# Reshaping a nanobody against a viral glutaredoxin domain

The starting design is a nanobody that sits with its CDR2 loop against a helix and neighboring strands of the target, a glutaredoxin domain-containing protein from a viral metagenome. All structures and binding outcomes here are computed predictions, with no assay behind them.

Target sequence: MDYLQPMDGIYTIYTRSGCSYCKMVMELLKHENPAVDEVCCDEYIAHSKPQFFQFIKQIAGKEHKTFPVVFLDREFIGGYTETKAFLEYLDTLPKS

Starting nanobody: EVQLVESGGGLVQAGGSLRLSCVASGITLRGRDLAWYRQPPGNERDWVATIILAVTRYADSVKGRFTVSRDNAKNTLYLQMNSLEPEDTATYYCWDERSRIWGQGTLVTVSS

Here is the predicted structure of the unmutated complex.
Amino acid sequence: MDYLQPMDGIYTIYTRSGCSYCKMVMELLKHENPAVDEVCCDEYIAHSKPQFFQFIKQIAGKEHKTFPVVFLDREFIGGYTETKAFLEYLDTLPKS
Amino acid sequence: EVQLVESGGGLVQAGGSLRLSCVASGITLRGRDLAWYRQPPGNERDWVATIILAVTRYADSVKGRFTVSRDNAKNTLYLQMNSLEPEDTATYYCWDERSRIWGQGTLVTVSS
């Protein structure tokens, strides 16, 4: 199974259908710079859930077995909670 | 030994461009909160730009003219400065938030 990789310079968000936190993180990031690329993982999960999360472990450098899975500039951020915390940190930086 | 070394400063006419570099050793810049500051002659250091991952922020005075970027393979932070004005004359410093280390600075002089 060939999985789409995280992209340089933008958010890459792995999602699945029926995932409330996926909808929440997409809403949280919709107005952010840089842009967001959503990867719907329904087909990946249908093929093999263990294989998909092994791929995530390899690129994140740690286990993460829930949705959403969020990367920025190919670096693992986490799920919804970690993404929200990251954005709150960015808000502490000097504006503009 | 952690070191940040700025370069690329010089004398340039108003409207011109310069690209500053900040090469790091002893630390890896990837994933770090990095910034450019500048100190105009006789003044305090002013924040110019910040980069963390792919997120960038700029002071209002340079927005749209300056671009901060990072090349992780070269362990180098850049500042592209376009449409330079005499008010941009300053010594420019790079800054790593985690180590709280400054470089030695590079002088940019913009003539009218």

Residues are numbered sequentially along each chain, without an antibody numbering scheme. In CDR2, I52 and V55 rest against the target helix bearing F86, Y89 and L90. The binder's L53 spans target F86 and the strand residues L72 and E75, while its A54 meets G9 and D73 in the target's loops. From CDR1, R30 forms a salt bridge with target E75, and D33 hydrogen-bonds to target Y89. Framework residues W47 and K63 lie along the target's tail, P94 to S96.

## I52F/R57I/A59Q

I52F/R57I/A59Q brings a steep decline in predicted affinity from the starting design, and the mutant cannot be placed reliably on the target. Binder R57 and A59 only grazed the target, whereas I52 sat against its F86 and Y89. A phenyl ring may be too bulky there, though the three substitutions cannot be separated.

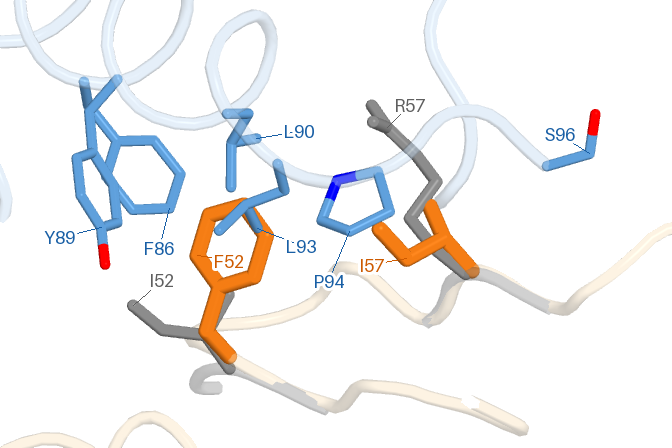
I52F and R57I laid onto the earlier design's pose near target F86, Y89, L90 and P94, with old side chains gray, new ones orange and target residues blue. Dashes in these pictures mark polar contacts in a single prediction; the text goes by what most predictions agree on, which may be fewer bonds.

## I52L

I52L is predicted to favor complex formation. Leucine keeps the contacts with target F86 and Y89 and also reaches L90. It has isoleucine's volume but branches one carbon farther from the backbone, which plausibly suits this hydrophobic face of the helix. This mutant becomes the best design so far.

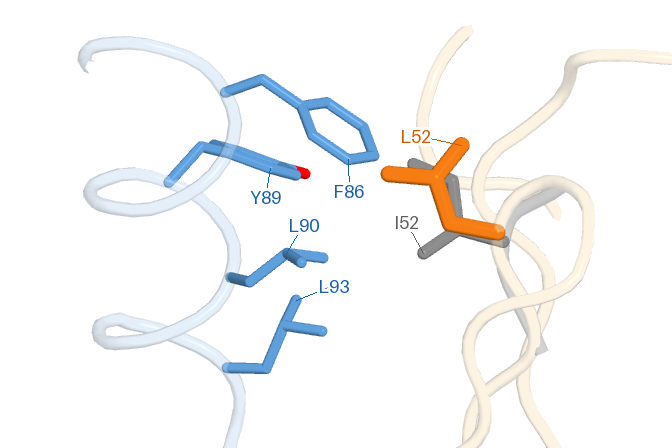
I52L beside target F86, Y89, L90 and L93.

## R57F

With R57F, the modelled binder associates less readily than the best design so far. The CDR2 arginine only brushed target L90 and L93, while phenylalanine lies against both and against K95. However, binder T50 loses target L93, and L52 loses L90. The ring seems to gain its contacts at its neighbors' expense, and it is not kept.

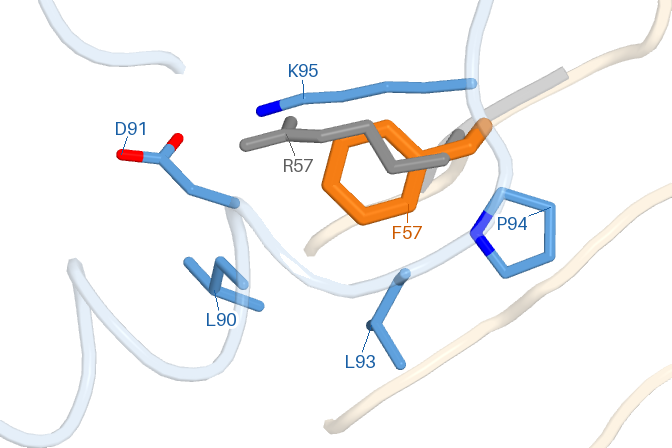
R57F beside target L90, L93 and K95.

## D33G/L52F/A54F

For D33G/L52F/A54F, the prediction is a large loss of affinity, with no dependable binding arrangement. Glycine removes the side chain that hydrogen-bonded to target Y89. Rings replace both the leucine on the target helix and the alanine beside target G9 and D73. Either the lost bond or crowding could be responsible.

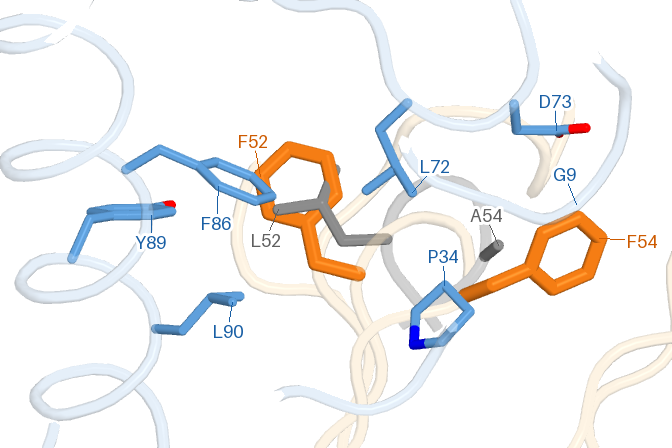
L52F and A54F among target G9, D73, F86, Y89 and L90.

## D33E/L52I/A54G

In the D33E/L52I/A54G mutant, the binder's computed hold is weaker. Glutamate preserves the hydrogen bond to target Y89, but isoleucine gives up L90, and glycine leaves G9 and scarcely reaches D73. Binder L53 picks up target I77, apparently too little compensation. The result agrees with the earlier preference for leucine at 52, although losing the alanine methyl may also matter.

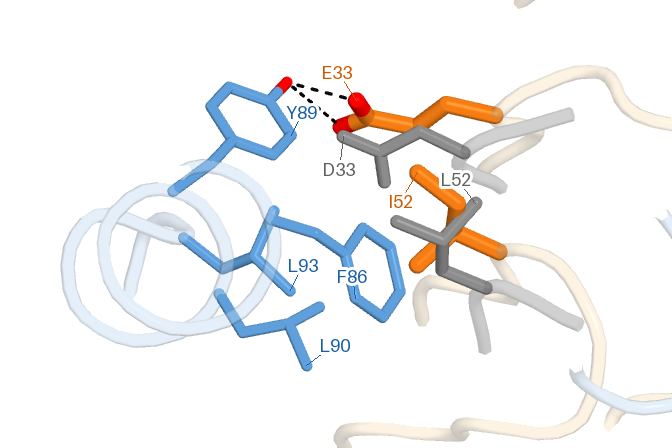
L52I and D33E beside target F86, Y89 and L90.

## A54V/R57K/A59Y

A54V/R57K/A59Y lowers predicted affinity relative to the best design so far, still I52L. Valine meets target G9 and D73 as alanine did, lysine settles against target L93, and tyrosine finds no lasting partner where A59 grazed S96. A salt bridge from binder R70 to target D73 disappears. The larger valine might disturb that loop, but it is not tested alone.

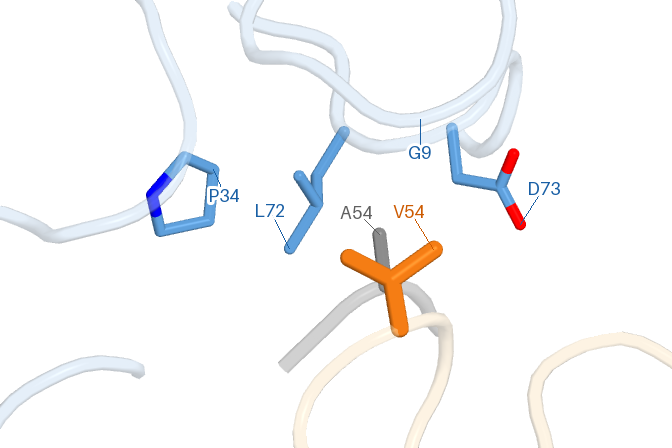
A54V beside target G9, P34, L72 and D73.

## L53W

L53W is expected to disfavor complex formation strongly, and no well-defined complex emerges. Here a single substitution is responsible. Leucine fitted among target L72, E75 and F86, where strand meets helix. Tryptophan is also hydrophobic, so the likely problem is the size and rigid shape of its indole.

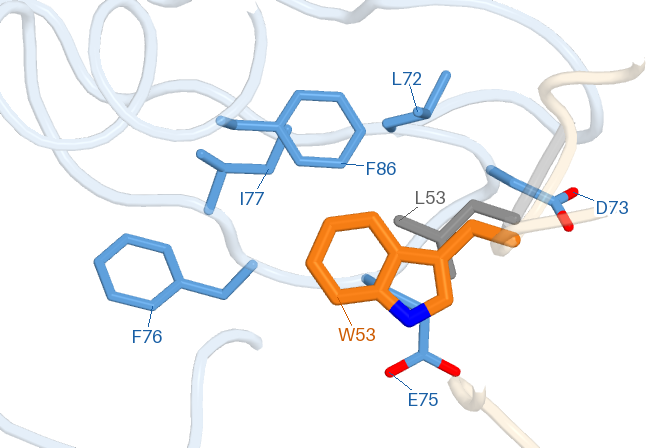
L53W beside target L72, E75, I77 and F86.

## D33S/L53K/V55M

The D33S/L53K/V55M mutant is predicted to associate far less readily, and its position on the target is uncertain. Serine may be too short to bond with target Y89, and methionine lengthens the side chain that met L90. Lysine could in principle pair with target E75, but it also brings charge toward hydrophobic L72 and F86. Any of these could contribute.

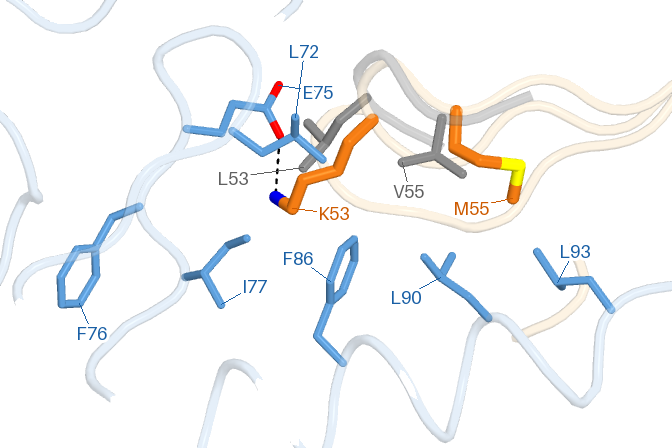
L53K and V55M near target L72, E75, F86 and L90.

## L52N/V55W/E97V

L52N/V55W/E97V gives a large predicted loss of affinity and no trustworthy model of the complex. Asparagine puts a polar amide where leucine covered target F86, Y89 and L90, and tryptophan needs much more room than valine did at L90. Both seem likelier causes than the change in CDR3, where E97 only skimmed target Y89.

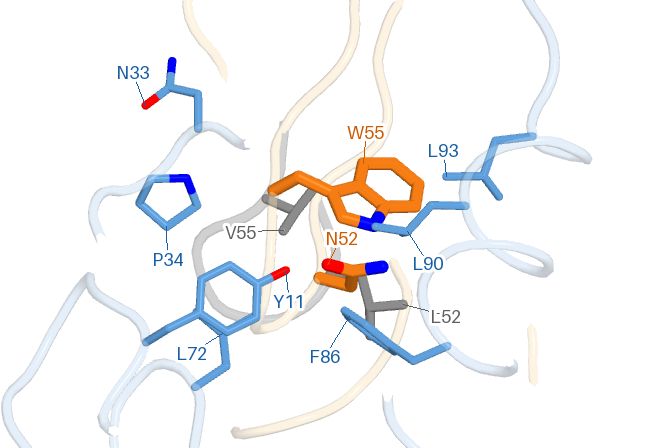
V55W and L52N laid onto the earlier design's pose near target P34, L72, F86 and L90.

## R30K/T50I/A59T

With R30K/T50I/A59T, the modelled grip is weaker than that of the best design so far. Lysine retains the salt bridge to target E75 but lies less closely against it. Binder residue 50, in CDR2, trades target L93 for P94, while residue 59 still just brushes S96. Binder L52 also loses target L90, and R70 its bridge to D73, suggesting a small, unfavorable shift across the interface.

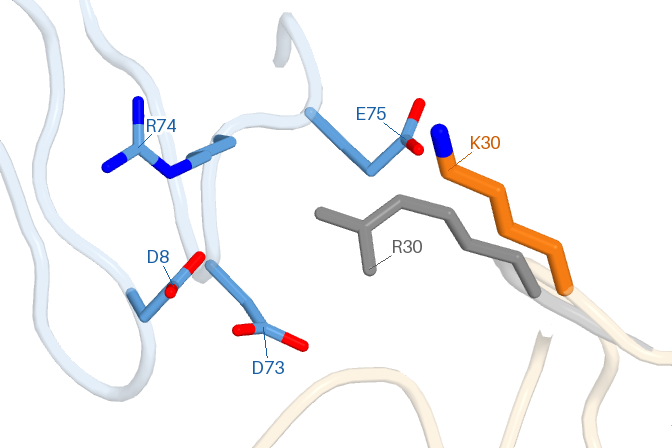
R30K beside target D73, R74 and E75.

## T50I/L52N/A59L

Predicted affinity falls sharply with T50I/L52N/A59L, and the binder finds no convincing placement. T50 had rested on target L93, and A59 was marginal. The preceding mutant still docked with T50I, so suspicion falls mainly on asparagine at 52, which is poorly suited to covering the target's hydrophobic helix face.

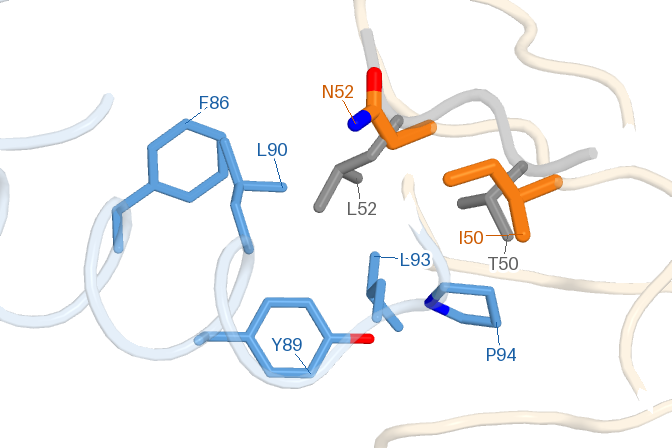
L52N and T50I near target F86, Y89, L90 and L93.

## R30K/L53I/E97Q

R30K/L53I/E97Q leaves predicted complex formation about the same. Lysine lies against target E75 and keeps the salt bridge, isoleucine meets L72, E75 and F86 as leucine did, and glutamine still grazes Y89. Binder A54 loses target G9, and R70 loses D73, with little net effect. These conservative substitutions appear tolerated together, but I52L remains the best design so far.

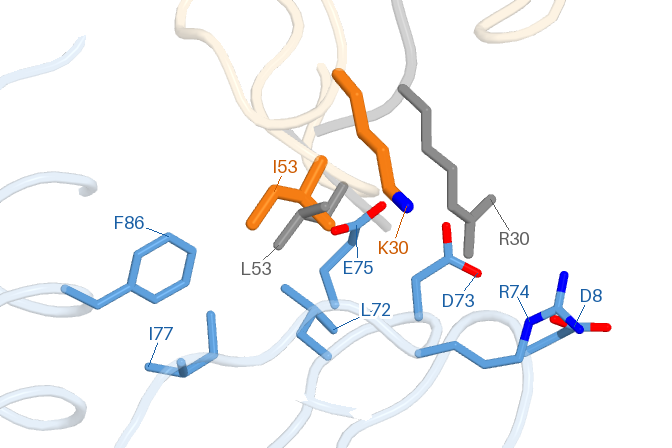
L53I and R30K beside target L72, E75 and F86.

## D33E/L53I/A54G

The D33E/L53I/A54G mutant is computed to associate less readily. Residues 33 and 53 keep their partners, and binder R57 gains a hydrogen bond to the backbone of target L90. Yet glycine again withdraws from target G9 and D73, and binder T50, L52 and R70 lose L93, L90 and D73, respectively. Removing the methyl at 54 may loosen the loop's fit, though D33E accompanies it both times.

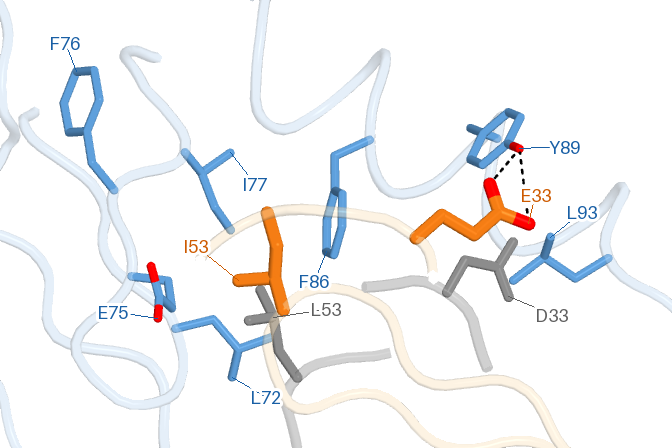
L53I and D33E beside target L72, E75, F86 and Y89.

## D33E/V55I/E97Q

For D33E/V55I/E97Q, the prediction is a gain of affinity. Where valine met only target L90, isoleucine also reaches P34 and L72, plausibly filling spare hydrophobic space. E33 keeps the hydrogen bond to target Y89, and Q97 remains peripheral. Binder T50 loses target L93, and L52 loses L90, so neither contact is indispensable. V55I is the most visible change, although it is not isolated. All three substitutions join I52L in the best design so far.

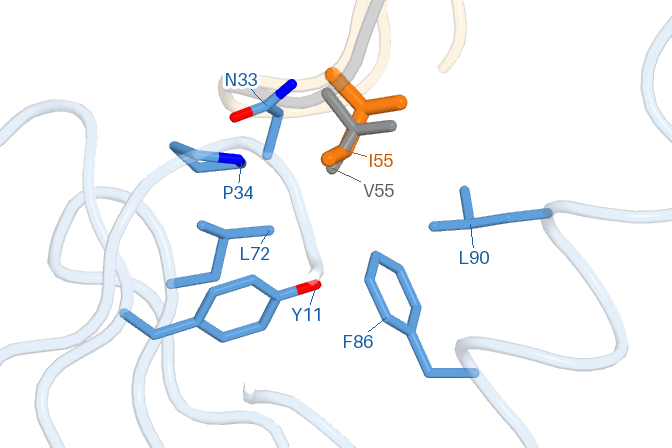
V55I beside target P34, L72, F86 and L90.

## G31A/L53I/R98E

In the G31A/L53I/R98E mutant, the binder's predicted hold is stronger. Alanine gives CDR1 a contact with target E75 that glycine lacked. I53 keeps leucine's partners, and binder A54 gains target L72, while the bridge from R70 to target D73 is lost. Closer packing along the strands may explain the gain. CDR3 residue 98 has no consistent contact before or after, so the contacts cannot explain any part it plays. All three substitutions are carried forward.

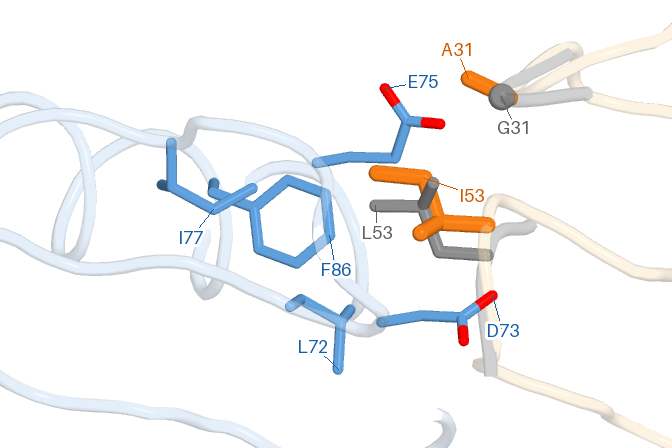
L53I and G31A beside target L72, E75 and F86.

## T50D/L52N/R57K

T50D/L52N/R57K brings a steep decline in predicted affinity from the best design so far, leaving the complex poorly defined. Aspartate introduces charge beside target L93, and asparagine again replaces the leucine against F86 and Y89. Lysine replaces an arginine that only skimmed the helix end and tail. Making this hydrophobic contact area more polar is the probable cost.

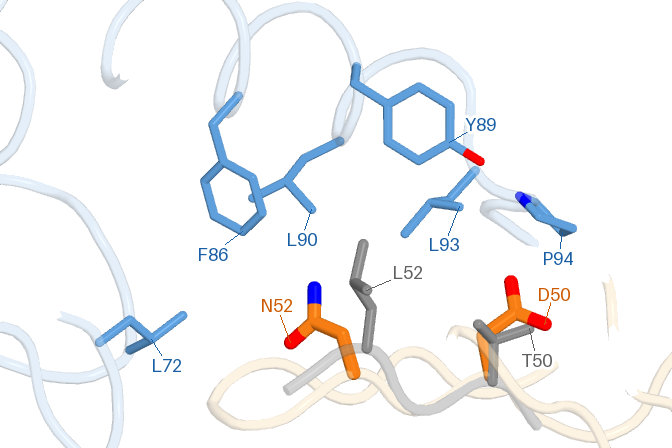
L52N and T50D laid onto the earlier design's pose near target F86, Y89 and L93.

## What this target wants from a binder

The best design overall carries G31A/D33E/I52L/L53I/V55I/E97Q/R98E. It is predicted to bind far better than the starting design, and its interface is modelled with confidence.

Final nanobody: EVQLVESGGGLVQAGGSLRLSCVASGITLRARELAWYRQPPGNERDWVATILIAITRYADSVKGRFTVSRDNAKNTLYLQMNSLEPEDTATYYCWDQESRIWGQGTLVTVSS

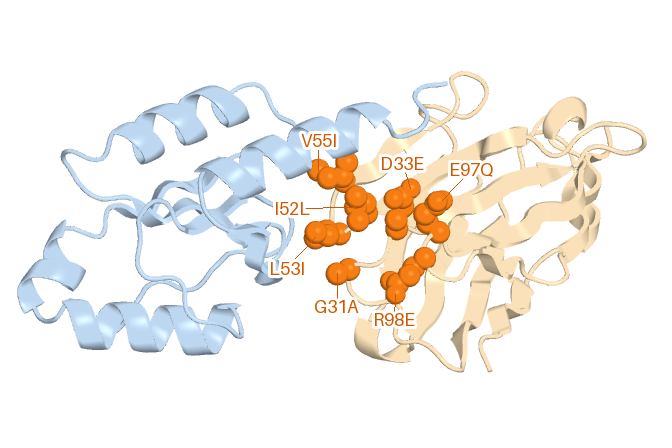
The whole final complex, with the target pale blue, the binder pale orange and side chains that differ from the start as orange spheres.

The predictions favor medium-sized aliphatic side chains in CDR2, covering the target's hydrophobic surface between helix and strands. That means leucine at binder position 52 against target F86 and Y89, leucine or isoleucine at 53 against L72, E75 and F86, and isoleucine at 55 against P34, L72, F86 and L90. Alanine suits position 54, beside target G9, L72 and D73; mutants with glycine, valine or phenylalanine there all fare worse.

Around this core, the favored designs have a positive side chain at binder position 30 for target E75, with alanine at 31 alongside, and an acidic one at 33 to hydrogen-bond with target Y89. Binder T50, W47 and D60 support the target's tail from L93 to S96.

The predictions argue against extra bulk or polarity in the core. Tryptophan at 53 is damaging on its own. Phenylalanine or asparagine at 52, lysine at 53, and methionine or tryptophan at 55 appear only in much poorer mutants, though always with other substitutions. Even at the edge, as R57F shows, a larger side chain can gain contacts while lowering predicted affinity.